Mutations at the interface between a minibinder and a putative SAM-dependent methyltransferase

The starting design is a helical minibinder of 89 residues that lies across a mostly helical surface of a putative SAM-dependent methyltransferase. All structures and outcomes here are computed rather than measured, so every effect on binding is a prediction.

Target sequence: MIYANKKVQQSKNTAAQTAKIIANVMALEEKNLIRISGQEIFLYPELWKDKISALNWIKCLHLYCMLKKRFKESDPLYFKHFSTEEPLGSYKNKKARLLIDF

Starting design: NENEEEEVDVGEAAERGFNIPPEEFPKVLSREVMIWLIVAILEYIYGLDEKEVEKLRKRAEKMSTQQLVEALVDALIRMDAYLDARENQ

The predicted pose of the binder on its target:
């Protein structure tokens, strides 16, 4: 029970996290607090509380963009500050590059 | 250069840092969002056409909230497996 149950529970927990972040992305985009233009995503880095949070957001934003049919799975994403448009990071081939320190 | 040193596999890092129990889904997700996610994920994985999408959406709209949670979890797990399989090709 413990070993099999833990793996299933971890997969469910990861799925819940993904769903939660995507729901937040949808709400923020509707409020014009995240803007997606082509392969560029403009957001406030305060959404990224630490490095792990940033990577989770990036993974989920990539999935969200794919599900919305806005770009191909292999296309890179570029993350920029919503207000200044300064580069915050990028994503390509399941690897993220972060340009800010936490 | 430190700006270029932060390449990380997002799947691995995400799994290490954060987990939310599925019983918290209904607290943060509306039924509408859960239905959209289920349909969008399955459409993407299986290449569903417009008729199949509409049939799936109508079926999901008849599901209880608990059934939607289980279906969403299943869809997300299938999505992860689908993406992993394509990486290994």
């Amino acid at each position: 029970m413990i070993y099999a149950n833990k793996k299933v529970q971890q997969s469910k927990n990861t799925a819940a996290q993904t769903a939660k972040i995507i729901a937040n992305v949808m709400a923020l985009e509707e409020k014009n607090l995240i803007r997606i233009s082509g392969q560029e995503i403009f957001l406030y880095p305060e959404l990224w509380k630490d490095k792990i949070s940033a990577l989770n957001w990036i993974k989920c934003l990539h999935l969200y963009c794919m599900l919305k049919k806005r770009f191909k799975e292999s296309d890179p994403l570029y993350f920029k500050h919503f207000s200044t448009e300064e580069p915050l990071g990028s994503y390509k081939n399941k690897k993220a590059r972060l340009l800010i320190d936490f | 250069n430190e700006n270029e040193e932060e390449e990380v596999d997002v799947g691995e890092a995400a799994e290490r840092g954060f987990n939310i129990p599925p019983e918290e889904f209904p607290k943060v997700l509306s039924r509408e969002v859960m239905i959209w996610l289920i349909v969008a994920i399955l459409e993407y994985i299986y290449g569903l056409d417009e008729k199949e999408v509409e049939k799936l959406r109508k079926r999901a709209e008849k599901m209880s909230t608990q059934q939607l949670v289980e279906a969403l979890v299943d869809a997300l797990i299938r999505m992860d497996a689908y993406l992993d399989a394509r990486e290994n090709q």

Binder helix 3 lays W36, L37, A40, I41 and Y44 against a hydrophobic patch that includes target A19, I22, M26, M66 and L67. Helix 2, its flanking loops and part of helix 5 meet the target helix running through S11 to K20. Near the binder's N-terminus, V8 and V10 form backbone hydrogen bonds with target A96 and K94. This design is the first baseline, and a variant replaces the baseline only if it is predicted to bind more tightly. All mutations are in the binder.

The L37H/D80F variant is predicted to bind far more weakly than the baseline. L37, in helix 3, ordinarily rests on target A19 and I22, while D80 in helix 5 only grazes target K59. The variant has no reliable pose from which to read new contacts. A polar histidine in a hydrophobic site is a plausible cause, but its effect cannot be separated from that of D80F.

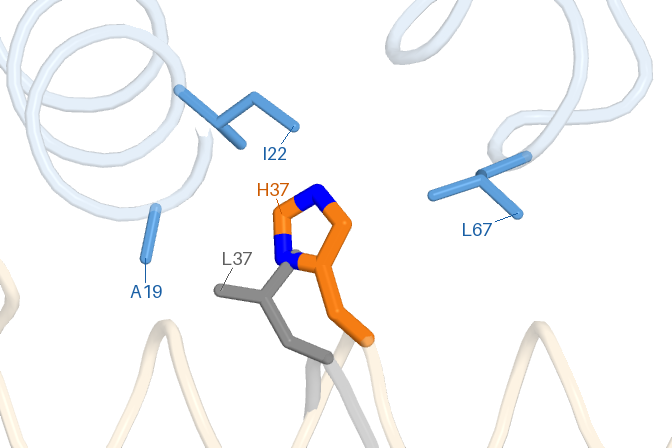
L37H near target A19, I22 and L67, with the variant laid onto the baseline pose, the old side chain in gray, the new one in orange and target residues in blue. Each close-up shows one of several predicted models, with close polar atoms joined by dashes; a bond that most other predictions lack is treated as absent in the text.

Weaker binding is also predicted for E6V/V28Q/A40F, whose placement on the target is uncertain. Valine cannot keep the salt bridge from loop residue E6 to target K51, and phenylalanine may be too large where A40 of helix 3 meets target L67. V28, in helix 2, has no stable contact to lose. Any of the three could contribute.

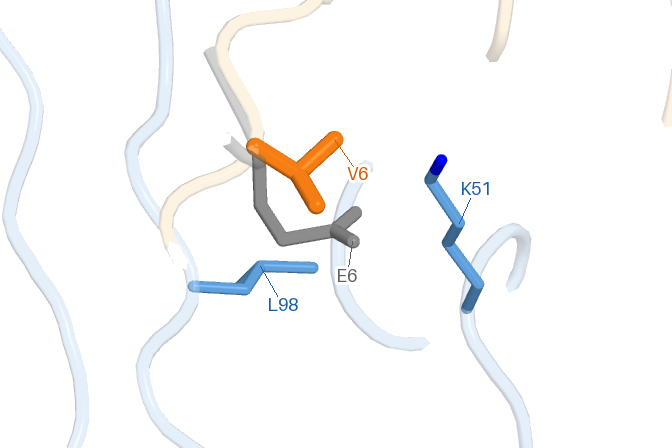
E6V beside target K51 and L98.

I77V leaves predicted binding about the same. The shorter helix 5 side chain still touches target S11 and also meets target K12. Elsewhere, binder F25 and L29 gain packing while P22 and L37 lose some. The extra methyl group of isoleucine appears dispensable here.

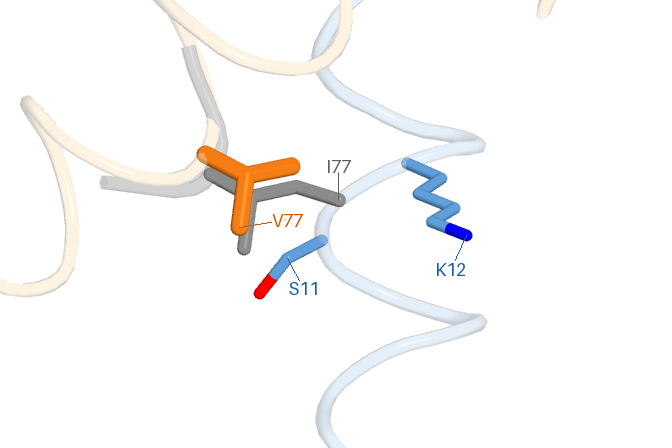
I77V with target S11 and K12.

With F25V/L72W, the design is predicted to bind more weakly. In the baseline, F25 of helix 2 lies on target A16, and L72 of helix 5 just reaches target A19. No dependable pose emerges for the variant. Valine may be too short to cover its alanine partner, or tryptophan may crowd a close approach between helices.

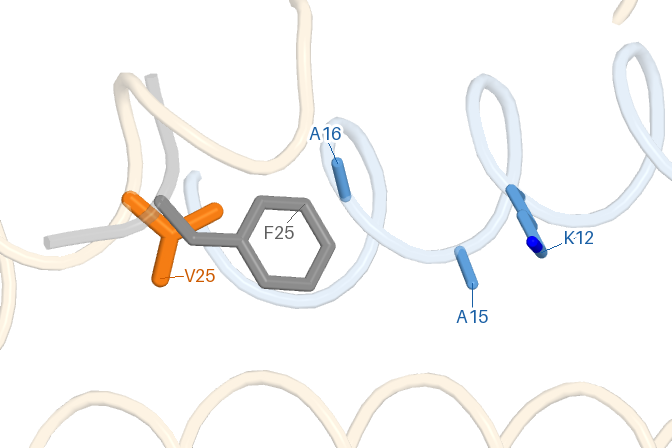
F25V near target K12, A15 and A16.

L76F/D84P makes no appreciable difference to predicted binding. Both positions are in helix 5. The phenylalanine ring extends the contact with target A15 to T18 and A19, whereas proline gives up the salt bridge to target K94. The bridge from binder R86 to target E73 also disappears. Gains and losses may cancel, or each may simply be small.

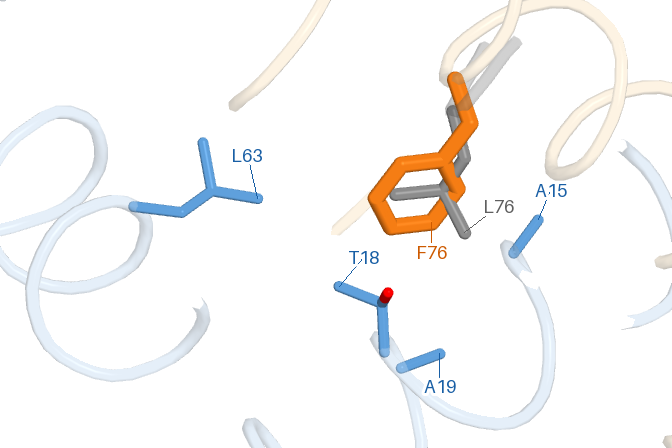
L76F among target A15, T18, A19 and L63.

The pair V33Y/W36Q is predicted to bind more weakly. In baseline helix 3, W36 spreads over target M26, Y64 and K68, and V33 brushes target A23 and M26. The variant cannot be placed with confidence. Trading a broad aromatic ring for a polar amide probably costs packing, although the bulk of the new tyrosine could also be responsible.

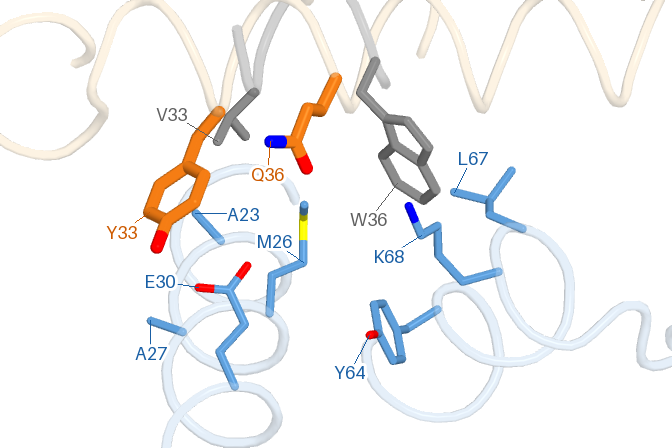
W36Q and V33Y with target residues including A23, M26, Y64 and K68.

For V8G/N19V, predicted binding is essentially unchanged. Loop residue V8 packs against target L55 and hydrogen-bonds to the backbone of target A96, while N19, in the loop before helix 2, touches target N13. Neither replacement holds a steady contact, and the binder shifts on the target. The contacts do not explain why these losses are tolerated.

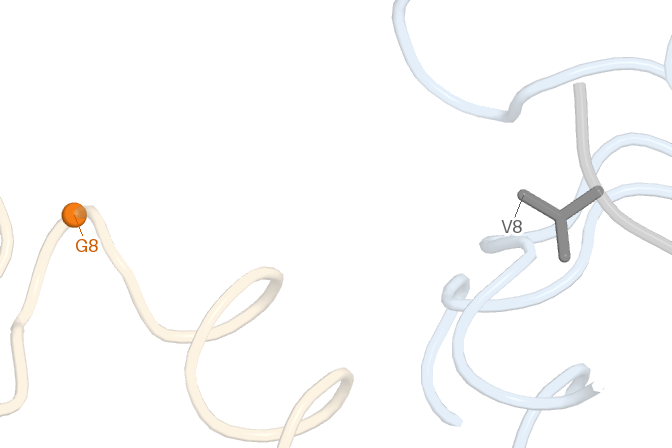
V8G with the baseline binder laid onto the new pose and no target residue close enough to be drawn.

A large loss of binding is predicted for E7D/L37R. Aspartate shortens the loop side chain that pairs with target R97, and arginine brings a long, charged group to the site on target A19 and I22. As with the variant containing L37H, no credible pose results. The shared position suggests that this patch disfavors polar side chains, though neither variant isolates it.

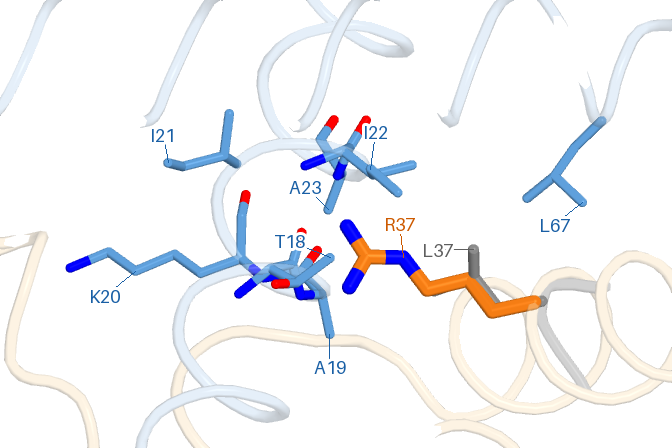
L37R laid onto the baseline pose, with target T18 through A23 and L67.

E5D is predicted to bind about as tightly as the baseline. Glutamate at this loop position scarcely reaches target R97, whereas aspartate lies against it and forms a salt bridge. An ion pair on a flexible terminus competes with water, which may be why the new contact brings no clear benefit.

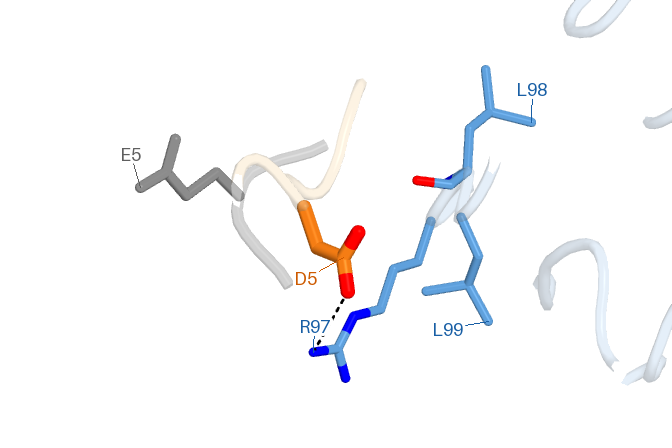
E5D alongside target R97, L98 and L99.

Combining L37P/I77Y weakens predicted binding and leaves the pose unresolved. Proline removes the leucine that covers target A19 and I22 and, lacking a backbone amide hydrogen, may distort helix 3. Tyrosine also adds considerable bulk where I77 meets target S11, so the cause remains ambiguous.

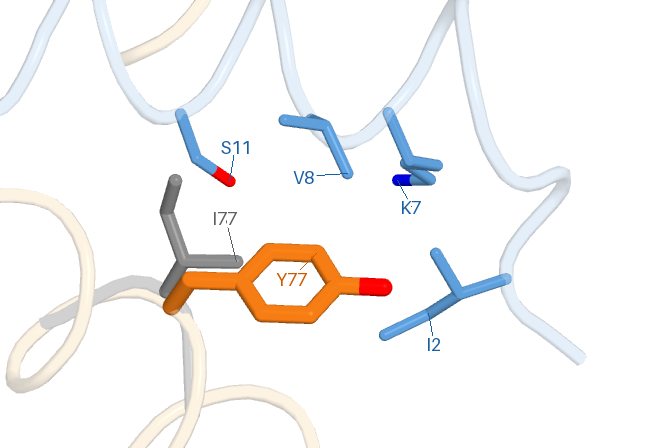
I77Y near target I2, K7, V8 and S11.

The E7I/W36F variant shows little change in predicted binding. Isoleucine replaces the salt bridge to target R97 with simple packing against the same residue. Phenylalanine loses target Y64 but keeps target M26 and K68, suggesting that a smaller aromatic ring is sufficient at binder position 36.

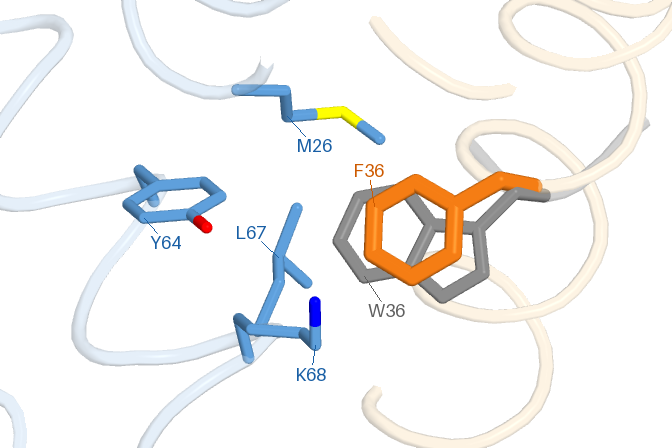
W36F with target M26, Y64, L67 and K68.

I20L on its own is predicted to be neutral for binding. Isoleucine, in the loop before helix 2, contacts target A16 and K20, while leucine retains only the alanine contact. The two side chains have the same size and similar hydrophobicity, and their different branching seems to matter little in this setting.

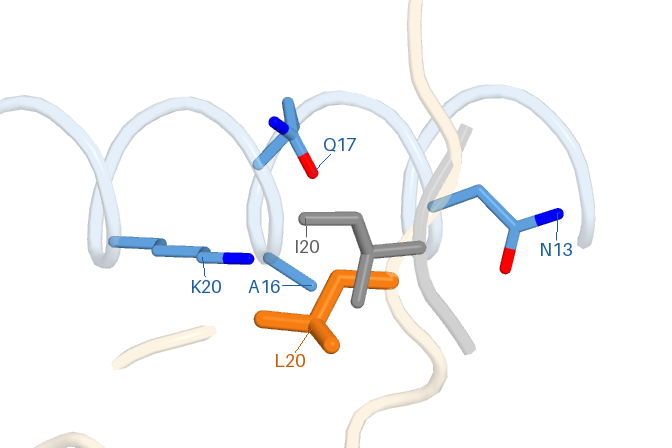
I20L beside target N13, A16, Q17 and K20.

V28Y is predicted to bind more tightly and becomes the new baseline. Valine at this helix 2 position makes no lasting contact, but tyrosine reaches target K20. An aromatic ring can lie along the hydrocarbon part of a lysine and interact favorably with its charge, which plausibly accounts for the gain. Binder W36 also picks up target L67. The variants that follow carry Y28.

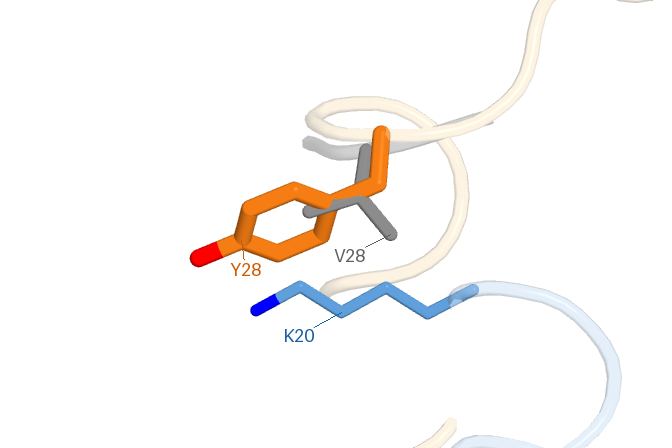
V28Y and target K20.

Against this baseline, A13T/I41F is predicted to bind more weakly. Position 13 in helix 1 still meets target L55, and position 41 in helix 3 still meets target L67. However, binder W36 loses target L67 and binder L37 loses target I22, even as binder L72 and L76 gain target A19. One or both larger side chains may disturb the seating of helix 3.

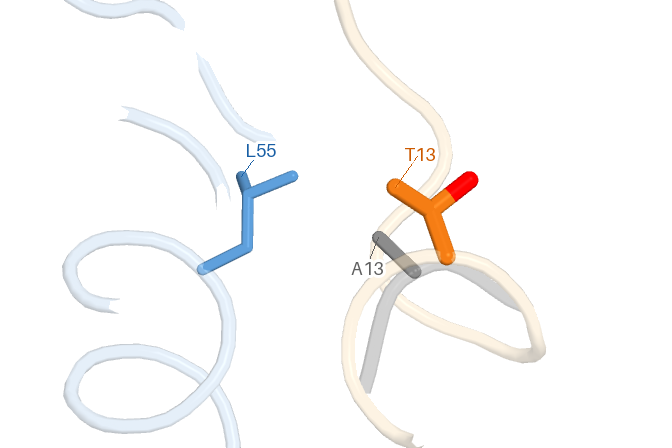
A13T next to target L55.

Predicted binding holds steady with N19G, so the baseline stays as it is. Asparagine rests against target N13, and glycine keeps only a marginal contact there. Together with the earlier variant containing N19V, this suggests that the loop's asparagine side chain contributes little.

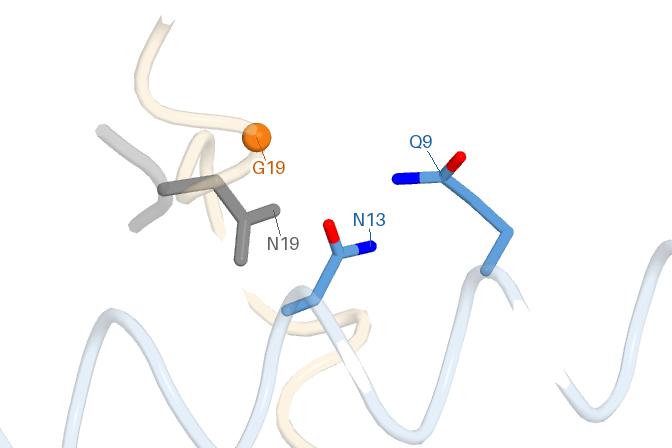
N19G near target Q9 and N13, with the baseline binder laid onto the new pose.

I77L/D84T is expected to bind neither more tightly nor more weakly. Leucine preserves the helix 5 contact with target S11, while threonine loses the salt bridge to target K94 and only skims that residue. This bridge again looks expendable, perhaps because binder E87 can pair with the same lysine.

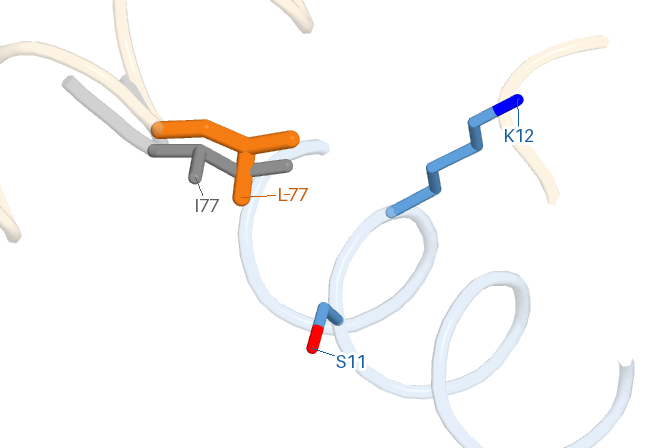
I77L with target S11 and K12.

The single mutant A40W is predicted to bind far more weakly. Alanine sits directly against target L67 in the middle of the helix 3 face, and with tryptophan there the binder finds no convincing pose. The likely reason is a lack of room for the large ring, which also fits the loss seen in the variant containing A40F.

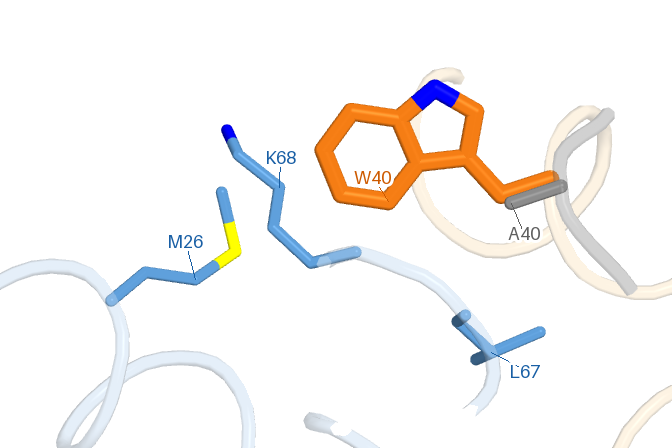
A40W near target M26, L67 and K68.

E6G/F25L is predicted to bind far more tightly, and both mutations enter the baseline. Leucine in helix 2 keeps the phenylalanine's contact with target A16 and adds target A19. E6, which in the V28Y design only brushes target A96, R97 and L98, gives way to a similarly peripheral glycine. Binder E2 now forms a salt bridge with target K51 and binder P22 gains target N13 and A16, although binder W36 and Y44 lose target L67. Leucine may fit the flat, alanine-rich surface better than a rigid ring while offering more reach than valine, and glycine may free the N-terminus to reposition. Neither mutation is tested alone, so the gain belongs to the pair.

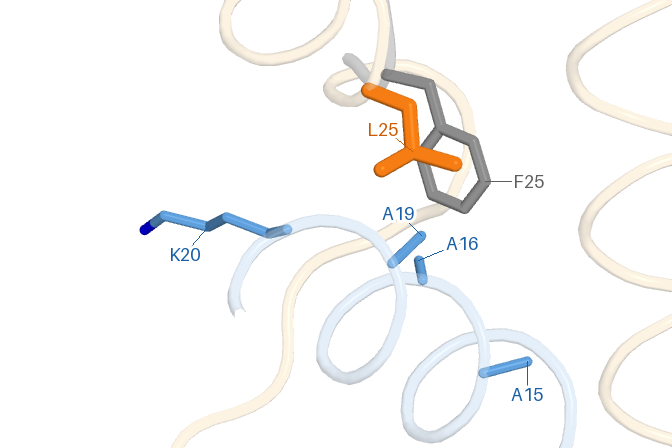
F25L with target A15, A16, A19 and K20.

Adding F18E/N19G/I20L gives a design that is predicted to bind more tightly, and all three mutations are kept. They lie in the loop before helix 2. E18, like the phenylalanine it replaces, hardly touches target Q17, and G19 gives up packing on target N13 and T14. L20 keeps target A16 and K20, adds target Q17 and forms a backbone hydrogen bond with target N13. Binder W36 and Y44 regain target L67, while some contacts lapse, including that of binder L25 with target A19. Since N19G and I20L are each neutral on earlier baselines, the gain may come from F18E or from the changes acting together in their new context, perhaps with glycine letting the backbone settle against the target.

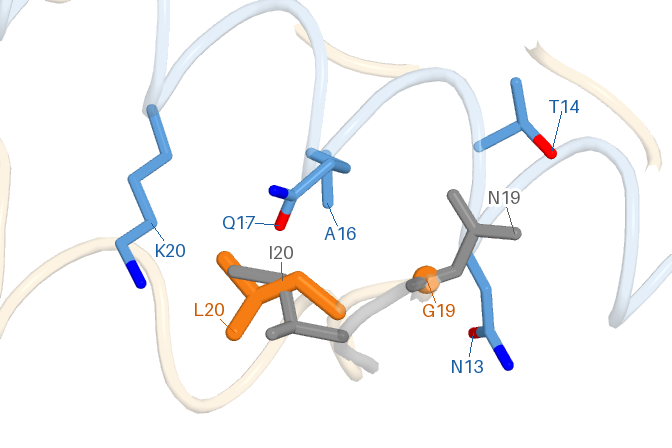
I20L and N19G beside target N13, T14, A16, Q17 and K20.

The best design overall is E6G/F18E/N19G/I20L/F25L/V28Y. It is predicted to bind far more tightly than the starting design, and its interface is modelled with confidence.

Final design: NENEEGEVDVGEAAERGEGLPPEELPKYLSREVMIWLIVAILEYIYGLDEKEVEKLRKRAEKMSTQQLVEALVDALIRMDAYLDARENQ

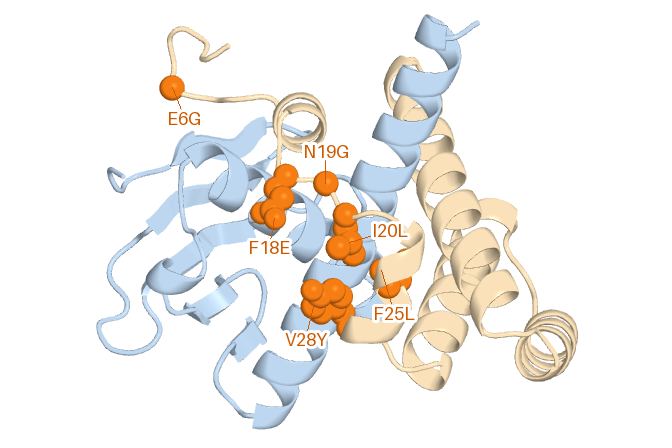
The whole final complex, with the target in pale blue, the binder in pale orange and the side chains that differ from the start as orange spheres.

For this target, the predictions favor a closely fitted hydrophobic face on binder helix 3, covering target A19, I22, M26 and L67. That means an aromatic ring at binder position 36, leucine at 37 and a small residue such as alanine at 40. Along the target helix from N13 to K20, they favor tyrosine at binder position 28 to reach the lysine. They also favor leucines at 25 and 20, the former supported only together with G6 and the latter only with E18 and G19. Binder V10 holds its packing and its backbone hydrogen bond to target K94 in both the starting and final designs, but no variant tests it.

Binder position 77 accepts isoleucine, valine or leucine, and individual salt bridges from positions 5, 7 and 84 come and go with little change in predicted binding. The clearest thing to avoid is bulk at position 40. On the evidence of combined mutations, the predictions also disfavor polar residues or proline at 37, loss of the ring at 36 alongside added bulk at 33, and enlarging 13 and 41 together.